Engineer: The target is a pyridoxamine 5'-phosphate oxidase putative domain-containing protein from a marine sediment metagenome.

Target sequence: MSFEAFMKRACIQTAVYWNAPVAAEDGSNTFATPTEISCLWKDKITMMRDNDGKDIISKASVHVLEDIDEMGMLFLGTLADLSTAQKADPRKVSNAYEIKVFVKTPGRHLNGEFARRAML

Starting minibinder: SSIDIVKDDLLLIIDVFNMYIDDDDDDDDDDDDDDDDDDDDDDDDYKILKKIAYEEAKELAEPFNIPVSLKKLSKKSILSLIYKLLEILDEMQ

A model of the two together, with the target as the first chain:
């Protein structure tokens, strides 16, 4: 067994994930259809540094099993919890959060295992 | 070596476990024992995390014939177990 096997078993919560928005033909930013992903989510205020070295305050720590984009968004819940308008625009969801930092930490033996953490 | 890999796995498990499991209220009270275990009622999701961490530690210890048994699955007991495993593995190197 490995850390990866532990994480696969530990990520028992569901979150809704939106990729980073893209510019639409009319010049507005739009989000693609969100997906459900497995995660381990803790609402905990943490001080940390982002990839630019700036100090930030994170409202939650979320471990995931896949790479996700720092310009994306996360909501703890399922697609069924959201209306069509909310799925189309996560900025209409009061408890959907932009991913401020995504940290991918390799195992010390560089065996392809990663801890994947999004700070919101 | 295989011992180093297992130690790394245990350390990563501790890091995640500590982020998501709050301290158990009933572990720190020497005077007031046998209160309800609120962790069953608080978080079904986090209850399974304690079990998974224990089972992974037990499986990691098995090739080294290190006996693993806990009376109660709490944050304190699981962390104590994993730190003890790390000590034993360190001595085997």
């Amino acid at each position: 067994m490995s850390f990866e096997a532990f994480m696969k078993r530990a990520c028992i919560q569901t979150a809704v994930y939106w990729n980073a928005p893209v510019a639409a033909e009319d010049g507005s930013n739009t989000f693609a259809t969100p997906t459900e992903i497995s995660c381990l989510w803790k609402d905990k205020i943490t001080m940390m540094r982002d990839n630019d070295g700036k100090d930030i305050i994170s409202k939650a720590s979320v471990h995931v099993l896949e790479d996700i984009d720092e310009m994306g968004m996360l909501f703890l819940g399922t697609l069924a919890d959201l209306s069509t308008a909310q799925k189309a625009d996560p900025r209409k969801v009061s408890n959907a959060y932009e991913i401020k930092v995504f940290v991918k930490t390799p195992g010390r033996h560089l065996n392809g295992e990663f801890a994947r953490r999004a700070m919101l | 070596s295989s011992i180093d890999i297992v130690k790394d796995d245990l350390l990563l498990i501790i890091d995640v476990f500590n982020m998501y499991i709050d301290d158990d209220d009933d572990d720190d009270d020497d005077d007031d024992d046998d209160d309800d275990d609120d962790d069953d009622d608080d978080d079904d999701d986090y209850k399974i995390l304690k079990k998974i961490a224990y089972e992974e530690a037990k499986e990691l210890a098995e090739p080294f014939n290190i006996p693993v048994s806990l009376k109660k699955l709490s944050k304190k007991s699981i962390l104590s177990l994993i730190y003890k495993l790390l000590e034993i593995l360190d001595e085997m190197q």

Analyst: All structures and binding outcomes here come from evaluating computer models, not from measurements.

Engineer: What do D9->Q and A53->D do to the binder?

Analyst: Computed binding drops sharply, with no reliable pose. D9 lies against target F3, near the like-charged E113, while A53 only grazes target F6. A charge beside that ring may be costly, but the two effects are inseparable.

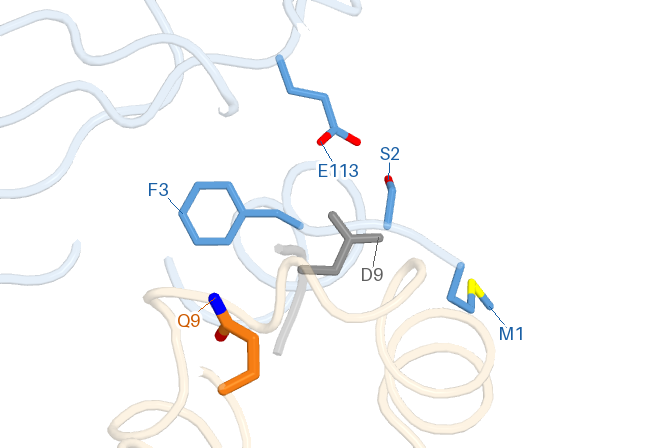
D9->Q overlaid on the parent's pose near target F3 and E113, with the old side chain gray, the new orange and target residues blue. In every panel, a dashed line is a polar contact in that particular model; only those that persist from model to model count as bonds in the text.

Engineer: Back on the starting design, what about D8->L, D9->F, I13->L and Y20->M?

Analyst: That ranks far lower and has no convincing placement. It gives up D8's salt bridge to target R108 and Y20's hydroxyl beside target S61 and H63. Those polar losses could matter, though D9 and I13 also lie against the target's F3 and F6.

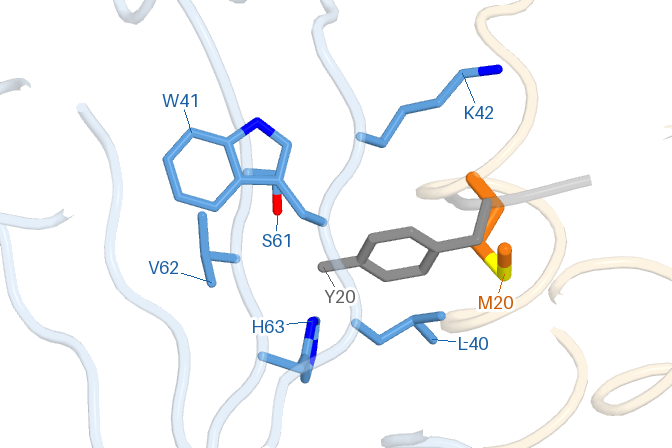
Y20->M overlaid on the parent's pose near target L40, K42, S61 and H63.

Engineer: And I13->L, M19->E, E56->W and E59->I?

Analyst: The design is predicted to bind worse. L13 still meets target F6, and E19 adds a salt bridge to target R117. W56 trades a salt bridge with target R9 for packing along M1 to F3, and I59 reaches M1. But binder D9 and V16 lose contact with target F3 and F6 respectively, so the additions may disturb the existing fit.

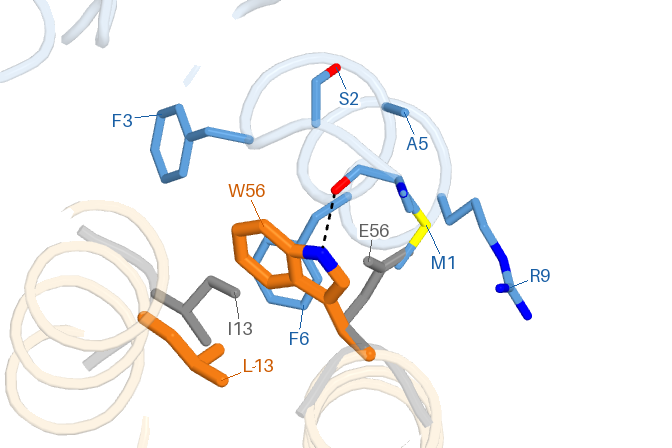
E56->W and I13->L near target M1, F3, F6 and R9.

Engineer: What does D4->L do alone?

Analyst: It ranks much lower, without a dependable pose. D4 has only a backbone hydrogen bond to target H109, so the contacts hardly explain the drop.

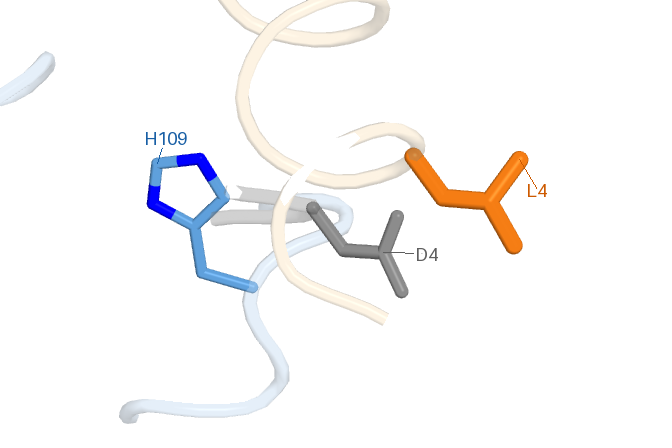
D4->L beside target H109.

Engineer: How about D9->E, Y46->L, I48->V and E56->D?

Analyst: Computed binding falls steeply, and the placement is uncertain. Y46 packs against target L40 and hydrogen-bonds to W41's backbone, and leucine has no polar side chain to offer. Shortening I48 and E56 could also loosen their hold on target I12 and R9.

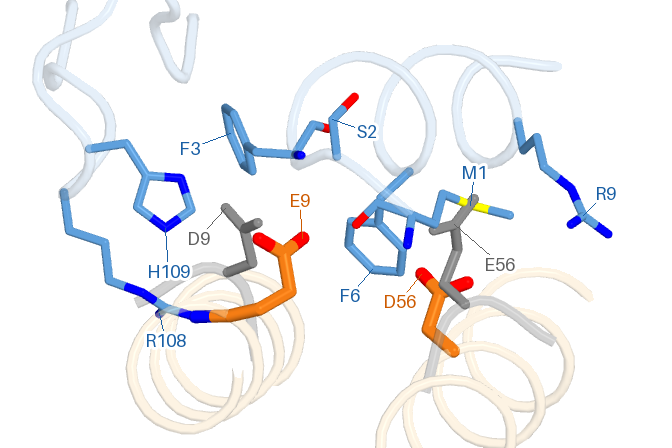
D9->E and E56->D near target F3, F6, R9 and H109.

Engineer: What happens with E59->A and L60->V?

Analyst: Computed binding goes down. Neither position consistently touches the target before or after, so any effect is presumably indirect, perhaps through the binder's second helix.

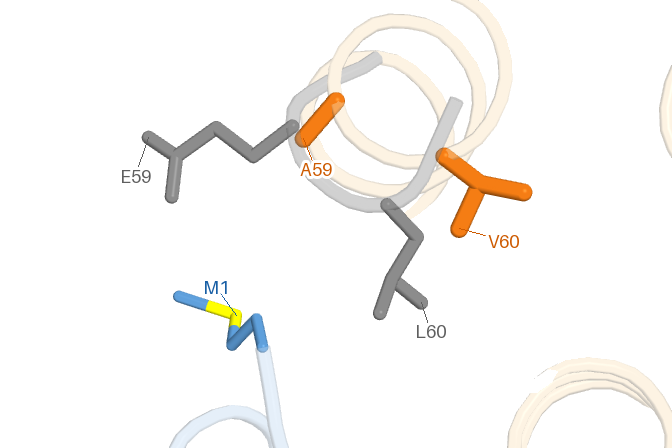
E59->A and L60->V near target M1.

Engineer: And K47->I?

Analyst: It is predicted to bind far worse, with no trustworthy pose. K47, also on the second helix, has no lasting target contact, leaving the result unexplained.

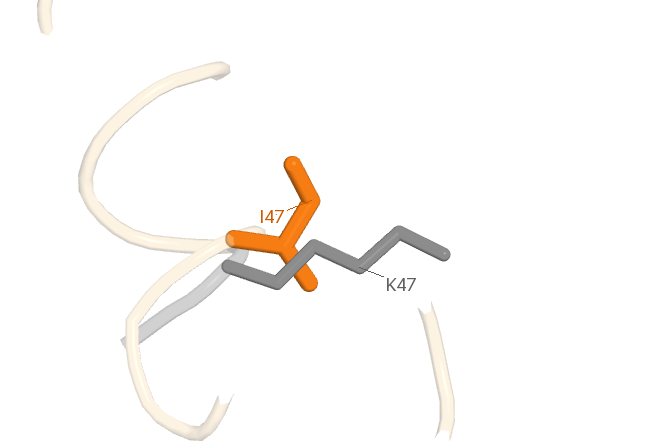
K47->I overlaid on the parent's pose, with no target residue close enough to draw.

Engineer: What about D4->L, I5->E, L12->M and I13->M together?

Analyst: This ranks higher and becomes the parent. L4 and E5 rest against target H109, although binder D8 loses its hydrogen bond there. M13 keeps target F6, and M12 extends beyond F3 to G107 and A115. Flexible methionines may suit that surface, but no substitution is isolated. Since D4->L alone ranks far lower, its context evidently matters.

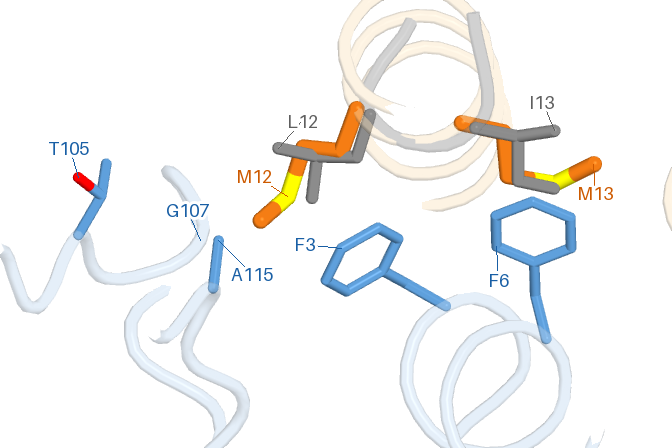
L12->M and I13->M near target F3, F6, G107 and A115.

Engineer: On that parent, how do Y20->M and I66->V fare?

Analyst: The design ranks lower. M20 still packs against target L40, K42 and H63, but loses tyrosine's hydrogen bonds to L40, S61 and H63. Binder Y46 also loses its bond to target W41. Position 66 stays off the interface, so uncompensated polar losses are a plausible cause.

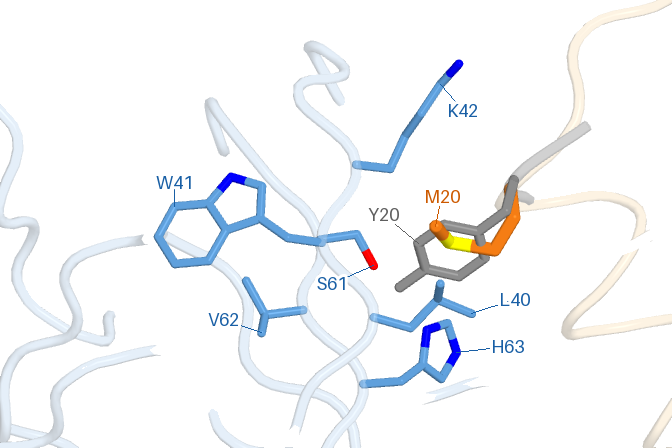
Y20->M near target L40, W41, K42, S61 and H63.

Engineer: And D9->S with Y20->V?

Analyst: Computed binding plunges, leaving no credible pose. Valine lacks tyrosine's reach and hydroxyl for the target strands around L40 and H63, while serine removes the charge beside target S2 and F3. Either could contribute.

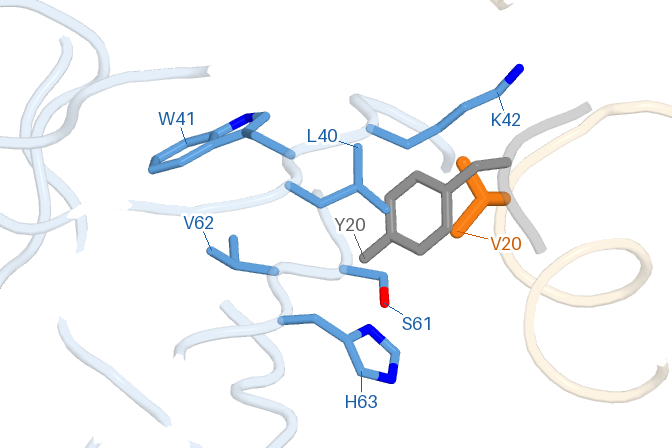
Y20->V overlaid on the parent's pose near target L40, K42 and H63.

Engineer: What of E5->L, Y46->L, I48->M and E55->D?

Analyst: They rank far lower, with the pose unresolved. In the parent, E5 meets target H109, I48 brushes I12 and E55 pairs with R9. Y46's ring is removed again from beside target L40 to K42, which hints at its value without proving it.

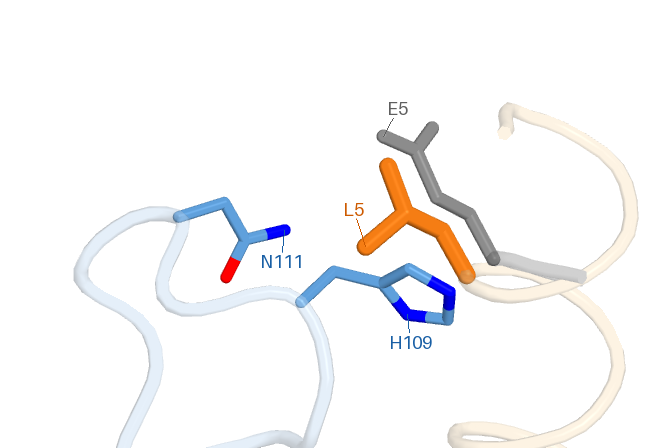
E5->L overlaid on the parent's pose near target H109 and N111.

Engineer: How about D45->T and E55->D?

Analyst: That pair is predicted to bind worse. T45 sits more firmly against target I12 and Q13, and D55 retains the salt bridge to R9. Binder L49 loses target A10, but other contacts appear, so there is no clear explanation.

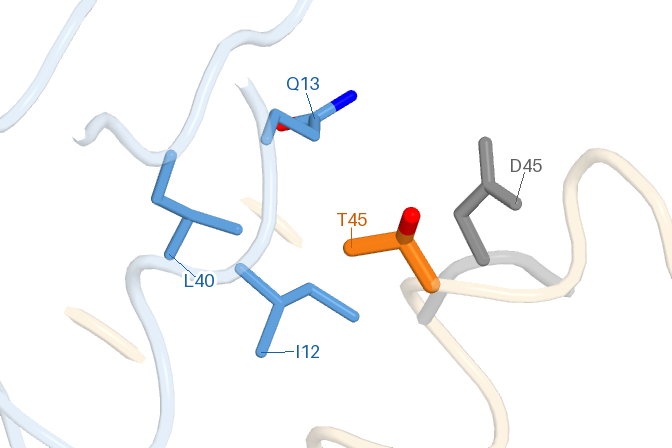
D45->T near target I12, Q13 and L40.

Engineer: And L4->A, D9->W, L11->F and L49->W?

Analyst: Computed binding goes down heavily, and no pose is dependable. L49 nestles against target F6 and A10, where tryptophan may be too large. The other substitutions alter positions facing target H109, F3 and R108, so the cause stays open.

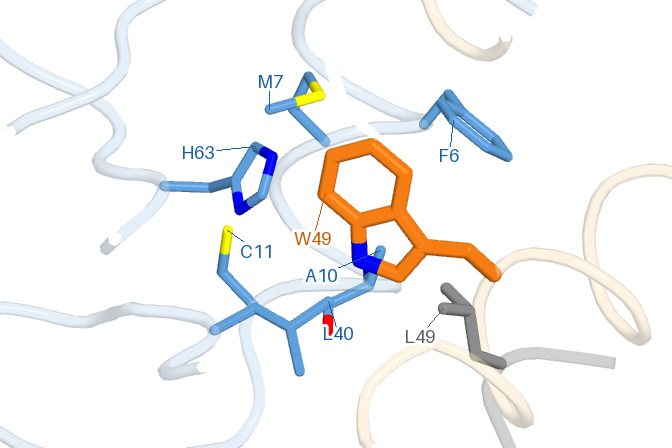
L49->W near target F6, M7, A10 and L40.

Engineer: What about M19->D with Y20->M?

Analyst: The pair is predicted to bind better and becomes the parent. M19 only packs against target H63 and R117, whereas D19 forms salt bridges with K44 and R117 and hydrogen bonds with S61 and H63. M20 keeps its packing against L40, K42 and H63. The earlier designs containing Y20->M rank lower, so aspartate probably supplies the polar bonding that methionine cannot, in a patch suited to negative charge.

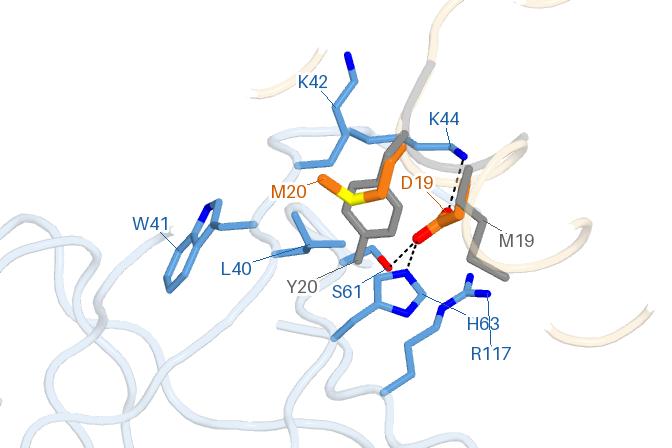
M19->D and Y20->M near target K42, K44, S61, H63 and R117.

Engineer: What does M12->L do from there?

Analyst: Computed binding is essentially unchanged, and the parent keeps M12. Leucine holds target F3 but loses G107, F114 and A115, while binder D8 gains a hydrogen bond to H109's backbone. Methionine's extra reach appears dispensable here.

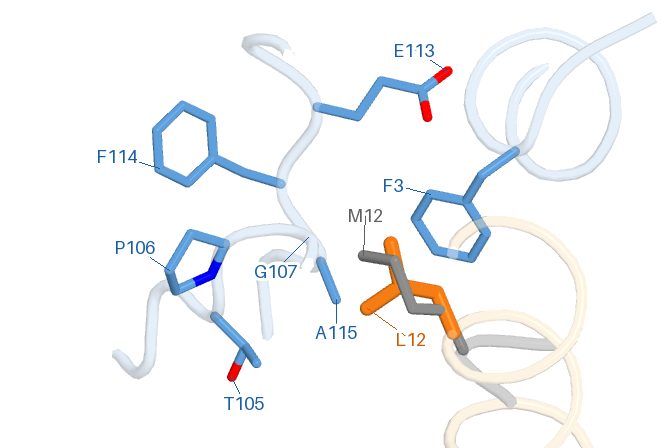
M12->L near target F3, G107, F114 and A115.

Engineer: And V16->R with A53->V?

Analyst: The design ranks much lower and finds no convincing pose. V16 sits among target F3, F6, M7 and H63, a largely nonpolar spot likely to resist a long, charged arginine. Valine at 53 might also crowd F6.

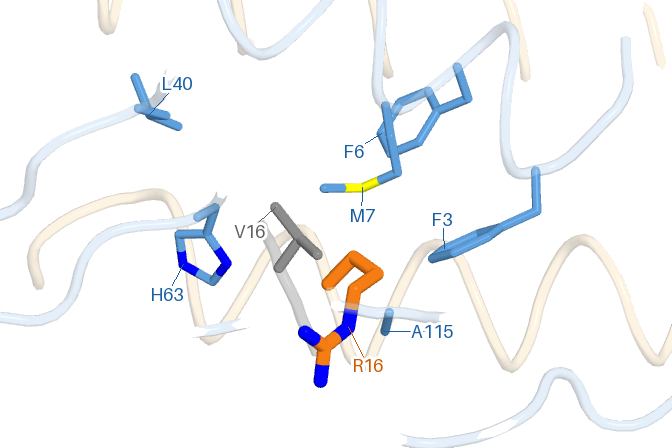
V16->R near target F3, F6, M7 and H63.

Engineer: What about E56->A?

Analyst: Computed binding goes up, and the substitution is kept. A56 retains target M1 but gives up F6 and the salt bridge to R9, and binder E55 loses its bridge to R9 too. Binder E59 pairs with R9 in this design. Alanine may favor the helix or relieve crowding among acidic side chains, though lost contacts alone cannot explain the gain.

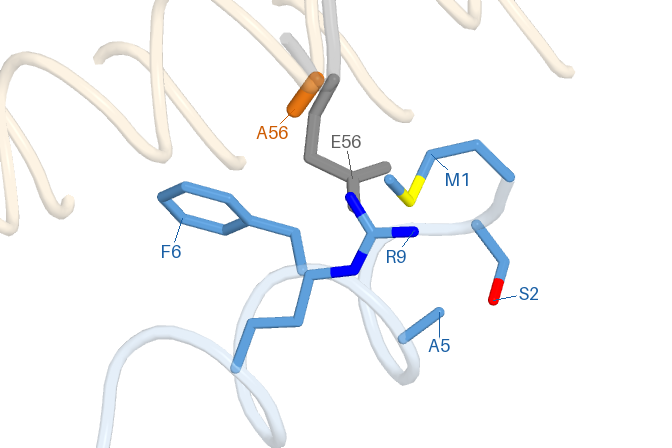
E56->A near target M1, F6 and R9.

Engineer: Which design is best overall?

Analyst: This one, combining D4->L, I5->E, L12->M, I13->M, M19->D, Y20->M and E56->A. It ranks far higher than the start, with a confidently modelled interface.

Final sequence: SSILEVKDDLLMMIDVFNDMIDDDDDDDDDDDDDDDDDDDDDDDDYKILKKIAYEAAKELAEPFNIPVSLKKLSKKSILSLIYKLLEILDEMQ

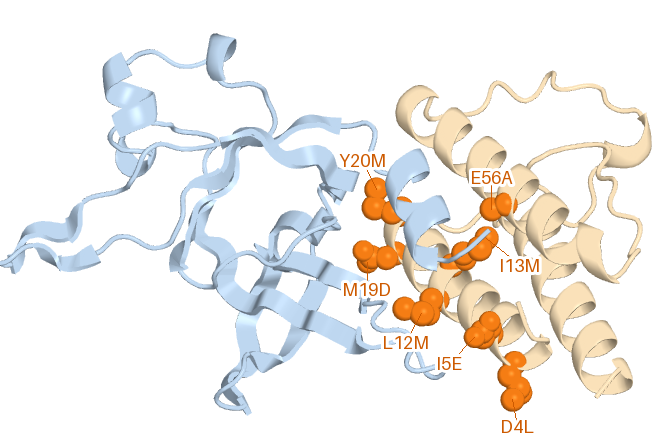
The final complex, with the target pale blue, the binder pale orange and side chains differing from the start as orange spheres.

Engineer: What does this target want from a binder?

Analyst: The predictions favor nonpolar side chains over the target's F3, F6, M7 and A10, supplied by binder M12, M13, V16, L49 and I52, with leucine equally acceptable at 12. They favor aspartate at 19 facing target K44, S61, H63 and R117, paired with methionine at 20 against L40 to K42, and a small alanine at 56. The best design also retains D8 against the target's G107 to H109 loop, D22 paired with K42 and Y46 bonded to W41.

They disfavor isoleucine at 47, leucine at 4 on its own, and losing Y20 without a polar replacement nearby. Charge at 16, bulk at 49 and replacing D9 or Y46 also look risky, although that evidence comes only from combined substitutions.